Mutating a nanobody against a Rhizopus cyclin-dependent kinases regulatory subunit

The target is the cyclin-dependent kinases regulatory subunit of Rhizopus microsporus.

Target sequence: MERVQKQKDVLDYEDKITYSSRYFDDIYEYRHVILPLEIARWLPHHGLMTEEECRALGVSQSVGWQHYMVHAPEPHILLFRRERDFLKKYPELAEKMKEEQEAKKREKEEELIKPRERDESMTTLSESSNAKPDAFVPEKP

Starting nanobody, numbered sequentially rather than by an antibody scheme: EVQLVESGGGVVQPGGSLRLSCVASRINIRNSLIAWYRQTPGNQRDWLATILPPNITFYADSVKGRFTVSRDNAKNTVYLQMNSLRPEDTALYYCRDVITSYWGQGTLVTVSS

Predicted starting complex, target first:
């Protein structure tokens, strides 16, 4: 089924996702994330993705990044922004969003373990890393 | 308001080279996504190349290997180096600030014998 193939492609290729450093204007901080073709084929036909949808494609970054536009010639380059210094300005909101993200991740993992959706092709891959965790979020913001 | 001004167009023989310039004001190109397009009469604008911070570039297949996009942050200018020009490269060339969707006025390139 397409859902199984999507999950396999994400697991197989999430470590090939490329994350940029941040860049800034007076209002926003920005970054872009470049998806490999094997994941990019699962991009929605039109439009912007939610934070949850981006994470379902294997994107691993701190909370609050908005997929704010699509550059049509290269839709596999995900363009993100959030308010400049977001994590410093809103530490309590960021923690709440992180807790919500972790709760959704646990719920999704529990559904994957249910017997009717398991098969041999989903045998655990090695510990090869998920996409790089928020490597582009400065450690000291 | 953002302003982009293209220059460097002209008439060149097949196989020749030109370098186009896109001078920006009221934005800092160091942090901008700048794309080049071209347009022939009666057709939509065709995307050619994009440069993203810090200096990541992408090209349409039709120009890959012949065209190079670059920038000079000190001059707030993006360049399109066009080599091995062909008659089908004849067009009006535009730069665009992708985030604001501002377009320059264009510069004409004519490739003919």
């Amino acid at each position: 089924m397409e859902r199984v193939q999507k999950q396999k492609d994400v697991l197989d290729y999430e470590d090939k996702i490329t994350y940029s450093s941040r860049y800034f204007d007076d209002i926003y901080e920005y970054r872009h994330v470049i998806l490999p073709l094997e994941i990019a084929r699962w991009l929605p036909h039109h439009g912007l993705m939610t934070e949850e949808e981006c994470r379902a494609l294997g994107v691993s970054q701190s909370v609050g990044w908005q997929h704010y536009m699509v550059h049509a010639p290269e839709p596999h380059i995900l363009l993100f922004r959030r308010e400049r210094d977001f994590l410093k300005k809103y530490p309590e909101l960021a923690e709440k969003m992180k807790e919500e993200q972790e709760a959704k991740k646990r719920e999704k993992e529990e559904e994957l373990i249910k017997p009717r959706e398991r098969d041999e092709s989903m045998t655990t891959l090695s510990e090869s890393s998920n996409a790089k965790p928020d490597a582009f979020v400065p450690e000291k913001p | 308001e953002v302003q982009l001004v293209e220059s460097g167009g002209g008439v060149v023989q097949p196989g020749g080279s030109l370098r186009l310039s896109c001078v920006a004001s009221r934005i800092n190109i160091r942090n901008s996504l700048i794309a080049w397009y071209r347009q022939t009469p009666g057709n939509q604008r065709d995307w050619l190349a994009t440069i993203l911070p810090p200096n990541i570039t992408f090209y349409a297949d039709s120009v890959k290997g012949r065209f190079t996009v670059s920038r000079d942050n000190a001059k707030n200018t993006v360049y399109l180096q066009m080599n091995s020009l062909r008659p089908e490269d004849t067009a009006l060339y535009y730069c665009r600030d992708v985030i604001t969707s501002y377009w320059g006025q264009g510069t004409l390139v004519t490739v003919s014998s």

All structures and binding outcomes here are a computer model's predictions, not measurements.

The first mutant changes F to Y at position 58 in CDR2, where the phenylalanine rests against target E74 and I77. It is predicted to bind worse than the starting design, which remains the reference. The model cannot place it reliably, but the added hydroxyl may be hard to accommodate.

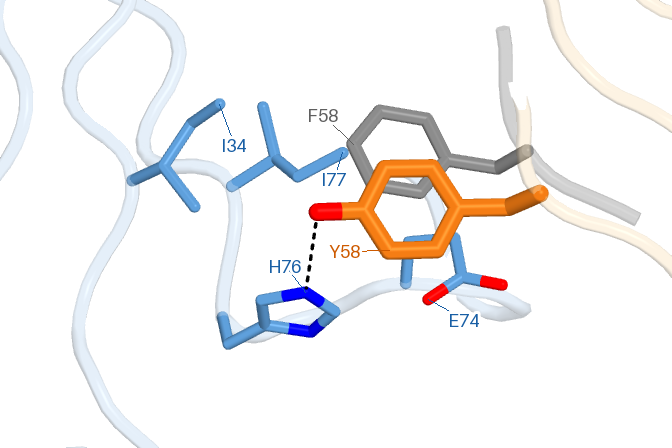
F to Y at position 58, with the old side chain gray, the new one orange and target I34, E74, H76 and I77 blue. Dashes in these pictures mark polar contacts in a single prediction; the description keeps to bonds found in a majority of the models.

Also in CDR2, P to F at position 53 replaces a proline lying against target Y23. Predicted binding is reduced. The loop may need proline's rigidity or compactness.

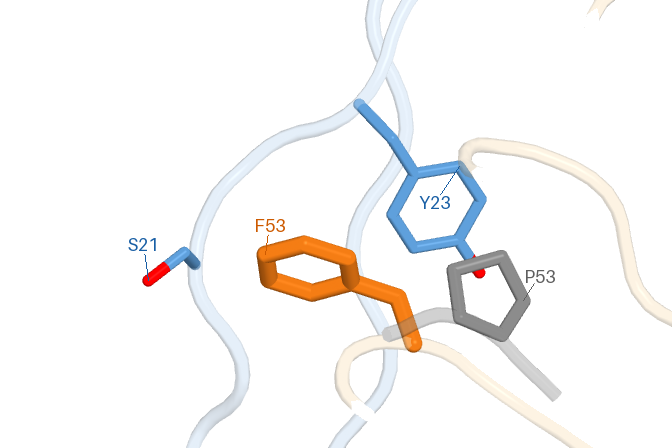
P to F at position 53, with target S21 and Y23.

The next mutant pairs T to I at position 50 with P to S at position 53. T50 packs against and hydrogen bonds to target H71, while P53 meets target Y23. The pair is predicted to diminish binding. Isoleucine lacks threonine's hydrogen-bonding hydroxyl and serine may loosen the loop, so either could be responsible.

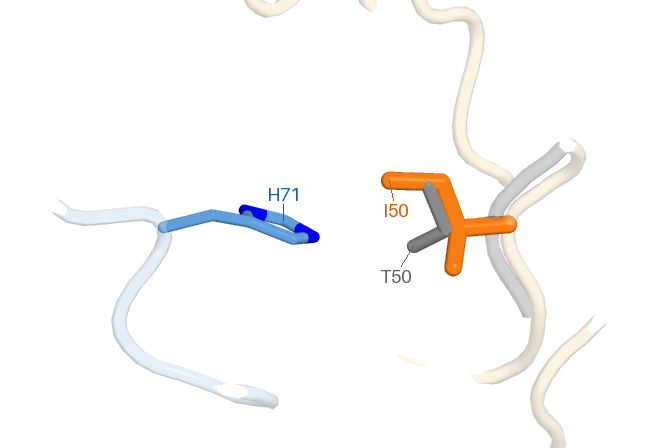
T to I at position 50, overlaid on the reference pose beside target H71.

L to D at position 33, in CDR1, comes with L to N at position 52 and P to F at position 53. On the target, the first leucine touches L79, the second H32 and I77, and the proline Y23. Predicted affinity is lower. F53 is already unfavorable alone, and the polar replacements probably suit this largely hydrophobic patch poorly.

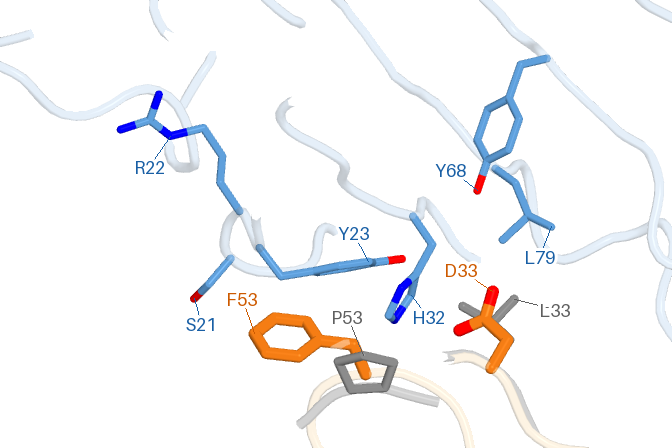
L to D at position 33 and P to F at position 53, overlaid on the reference pose near target Y23, H32 and L79.

Another mutant combines N to A at position 31, P to K at position 53 and I to R at position 56. N31 hydrogen bonds to the backbone of target F24, P53 sits on target Y23, and I56 grazes target H32 and I34. This combination is predicted to bind worse. Alanine cannot make that side-chain hydrogen bond, though losing the proline or adding positive charges may matter too.

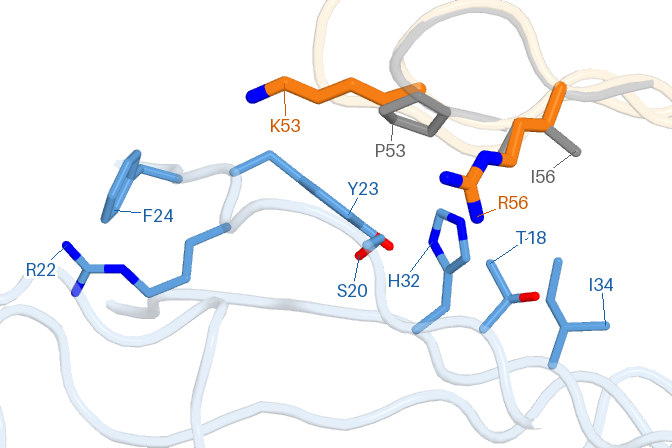
I to R at position 56 and P to K at position 53, overlaid on the reference pose near target Y23, H32 and I34.

L to F at position 33 alters only the side chain that meets target L79. Predicted binding is reduced. Since the position stays hydrophobic, the ring's size or shape is the likely difficulty.

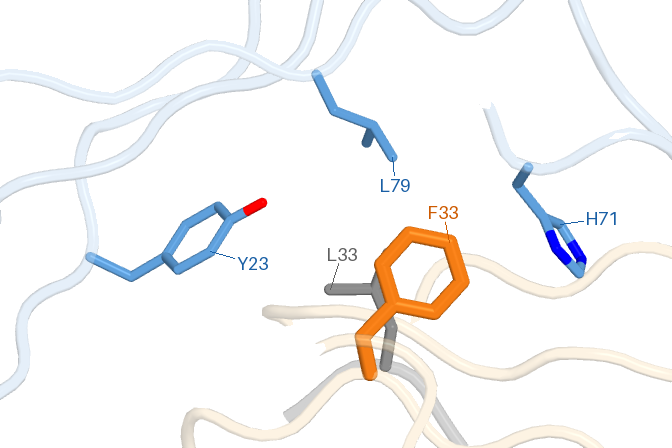
L to F at position 33, with target Y23, H71 and L79.

Next come L to F at position 52, P to T at position 53 and, in CDR3, I to F at position 99. L52 contacts target H32 and I77, P53 contacts target Y23, and I99 just brushes target Y68 and M69. Together they are predicted to diminish binding. With no dependable structure the cause is unclear, although proline loss is again a suspect.

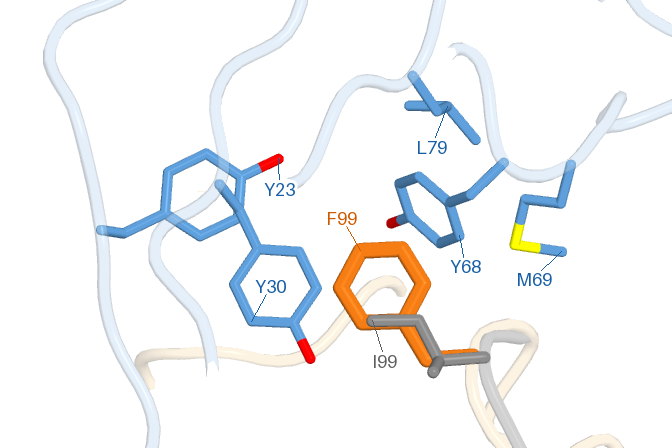
I to F at position 99, overlaid on the reference pose near target Y30, Y68 and M69.

F to N at position 58 is paired with I to V at position 99. The old ring lies on target E74 and I77, and the isoleucine skims target Y68 and M69. Predicted binding is improved, and this mutant becomes the reference. N58 packs against target E74 and hydrogen bonds to it, and the binder's T50 gains a hydrogen bond to the same glutamate. V99 remains a marginal contact. A small amide plausibly suits an acidic neighbor better than a phenyl ring does, though the two mutations are not separated here.

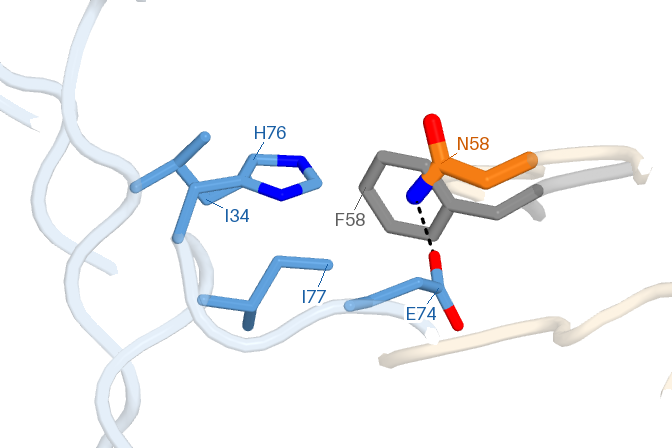
F to N at position 58, with target I34, E74, H76 and I77.

On this background come N to S at position 28, N to W at position 58 and V to I at position 99. N28, in CDR1, has no lasting target contact, N58 bonds to target E74, and V99 grazes target Y68 and M69. Predicted affinity is much lower. The likeliest cause is a bulky indole replacing the amide beside the glutamate, but the pose is too uncertain to confirm it.

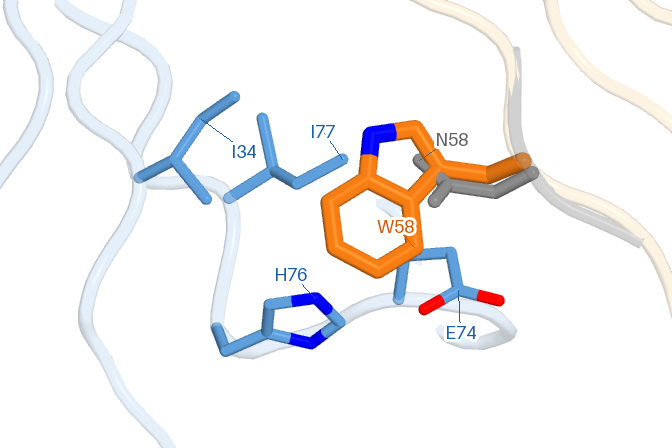
N to W at position 58, with target I34, E74, H76 and I77.

P to K at position 53 is then combined with N to L at position 58 and V to L at position 99. In the reference, P53 touches target Y23 and H32, with a backbone hydrogen bond to the latter, while N58 engages target E74 and V99 brushes target Y68 and M69. The mutant is predicted to bind far worse. Leucine is close to asparagine in size but cannot replace its hydrogen bond, and losing the proline may add to the cost.

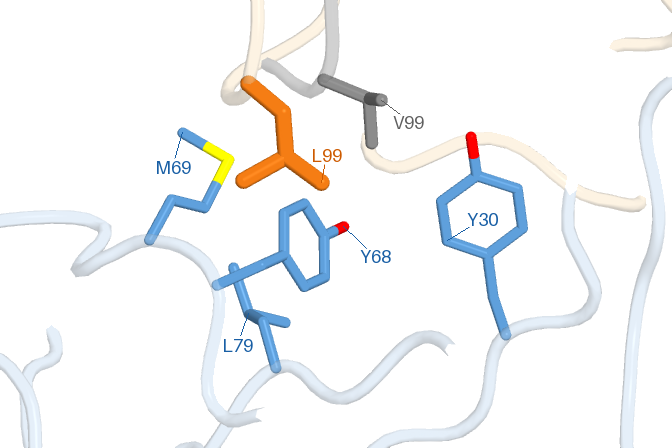
V to L at position 99, overlaid on the reference pose near target Y30, Y68 and M69.

The next mutant carries N to T at position 28, S to Q at position 32 and V to I at position 99. Neither CDR1 residue touches the target consistently, and V99 only skims target Y68 and M69. Predicted binding is essentially unchanged, so the reference stays. T28 and Q32 find no steady partner, while I99 leans on target Y30. This tolerance suggests that the earlier gain owes more to N58 than to V99.

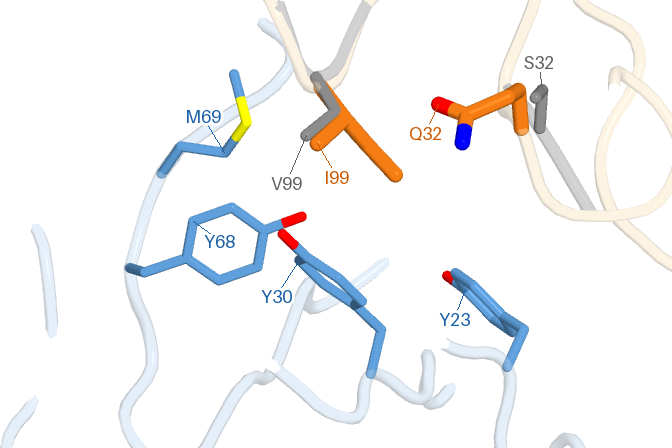
V to I at position 99 and S to Q at position 32, with target Y23, Y30, Y68 and M69.

L to I at position 33 arrives with N to D at position 58 and V to G at position 99. Here L33 rests on target Y23 and L79, N58 bonds to target E74, and V99 lightly meets target Y68 and M69. Predicted binding is sharply reduced. Aspartate would put a negative charge beside the glutamate, so repulsion is a reasonable guess, though the other mutations may contribute.

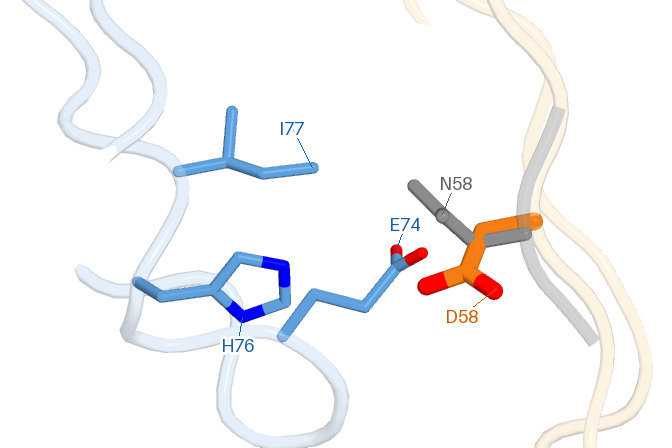
N to D at position 58, with target E74, H76 and I77.

L to Y at position 52 replaces the leucine lying against target H32 and I77. This single mutation is predicted to boost binding greatly and is carried into the reference. Y52 keeps both contacts, reaches target E74 and L79, and hydrogen bonds to that glutamate. The binder's T50 gains packing against target H71, while P53 loses its backbone bond to target H32 and I56 its packing against target I34. A ring that covers more surface and also offers the acid a hydroxyl apparently outweighs those losses.

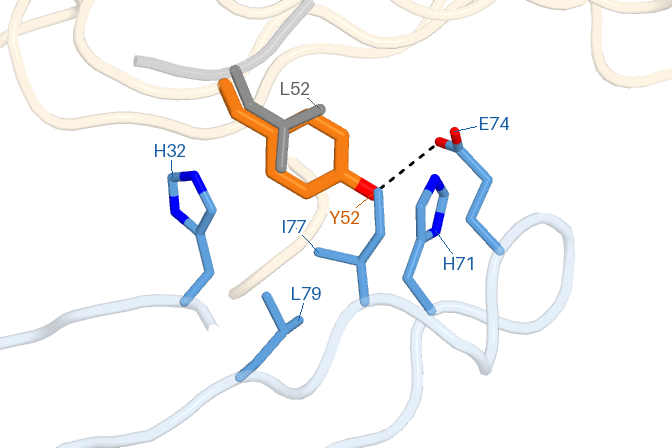
L to Y at position 52, with target H32, H71, E74, I77 and L79.

Another mutant joins L to Q at position 33, A to K at position 35 and Y to A at position 52. L33 touches target Y23 and L79, A35 scarcely reaches target H71, and Y52 spans target H32, E74, I77 and L79. Predicted affinity is far lower. Removing the tyrosine's ring and hydroxyl probably costs much, and the polar glutamine and long lysine may also fit poorly.

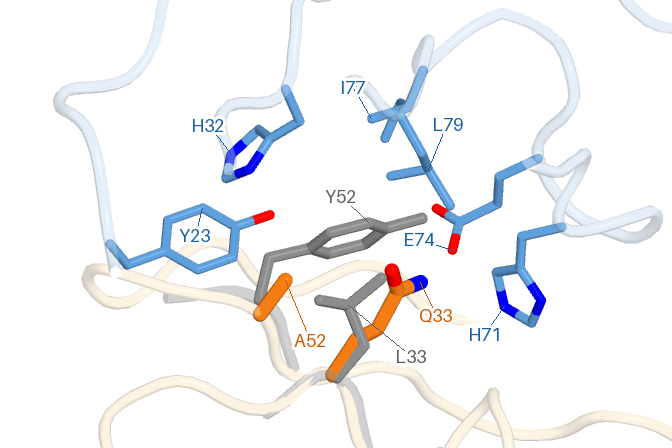
Y to A at position 52 and L to Q at position 33, overlaid on the reference pose near target Y23, H32, E74, I77 and L79.

L to I at position 33 is tried with N to D at position 55 and I to V at position 56. L33 contacts target Y23 and L79, N55 has no stable target partner, and I56 grazes target H32. The mutant is predicted to bind better and becomes the reference. I33 keeps only target L79, D55 makes no steady contact, and V56 brushes target H32 and I34. These contacts do not explain the gain, but I33 is evidently acceptable here, which points to D58 or G99 in the earlier I33 mutant.

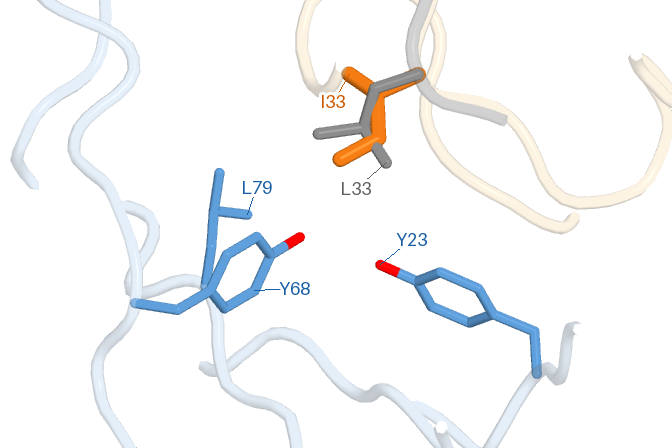
L to I at position 33, with target Y23, Y68 and L79.

This mutant is the best overall. It differs from the start by I33, Y52, D55, V56, N58 and V99, and is predicted to bind far better, with a confidently modelled interface.

Final sequence: EVQLVESGGGVVQPGGSLRLSCVASRINIRNSIIAWYRQTPGNQRDWLATIYPPDVTNYADSVKGRFTVSRDNAKNTVYLQMNSLRPEDTALYYCRDVVTSYWGQGTLVTVSS

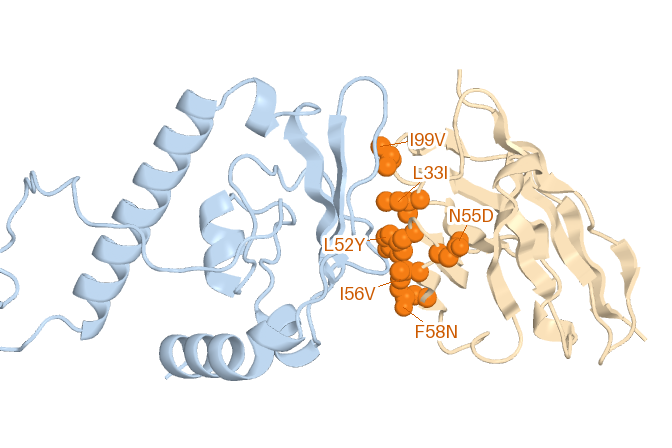
The final complex, with the target pale blue, the binder pale orange and side chains that differ from the start as orange spheres.

The predictions favor a binder that surrounds target E74 with neutral hydrogen-bond donors: T50, which also bonds to target H71, a small amide at position 58, and above all Y52, whose ring covers target H32, I77 and L79. Around these, they favor proline at position 53 against target Y23 and an aliphatic side chain at position 33 against target L79. The modelled interface also keeps the binder's N31 bonded to the backbone of target F24, framework W47 on target P73 and E74, and V98 and V99 along target Y68, M69 and H71, although W47 and V98 are never varied.

Binder positions 28 and 32 appear tolerant of the polar swaps tried together, and position 99 accepts valine or isoleucine. The predictions argue against replacing P53, shrinking Y52, putting an aromatic or polar residue at position 33, or putting a bulky, hydrophobic or acidic one at position 58, with the caution that much of this evidence comes from combined mutations.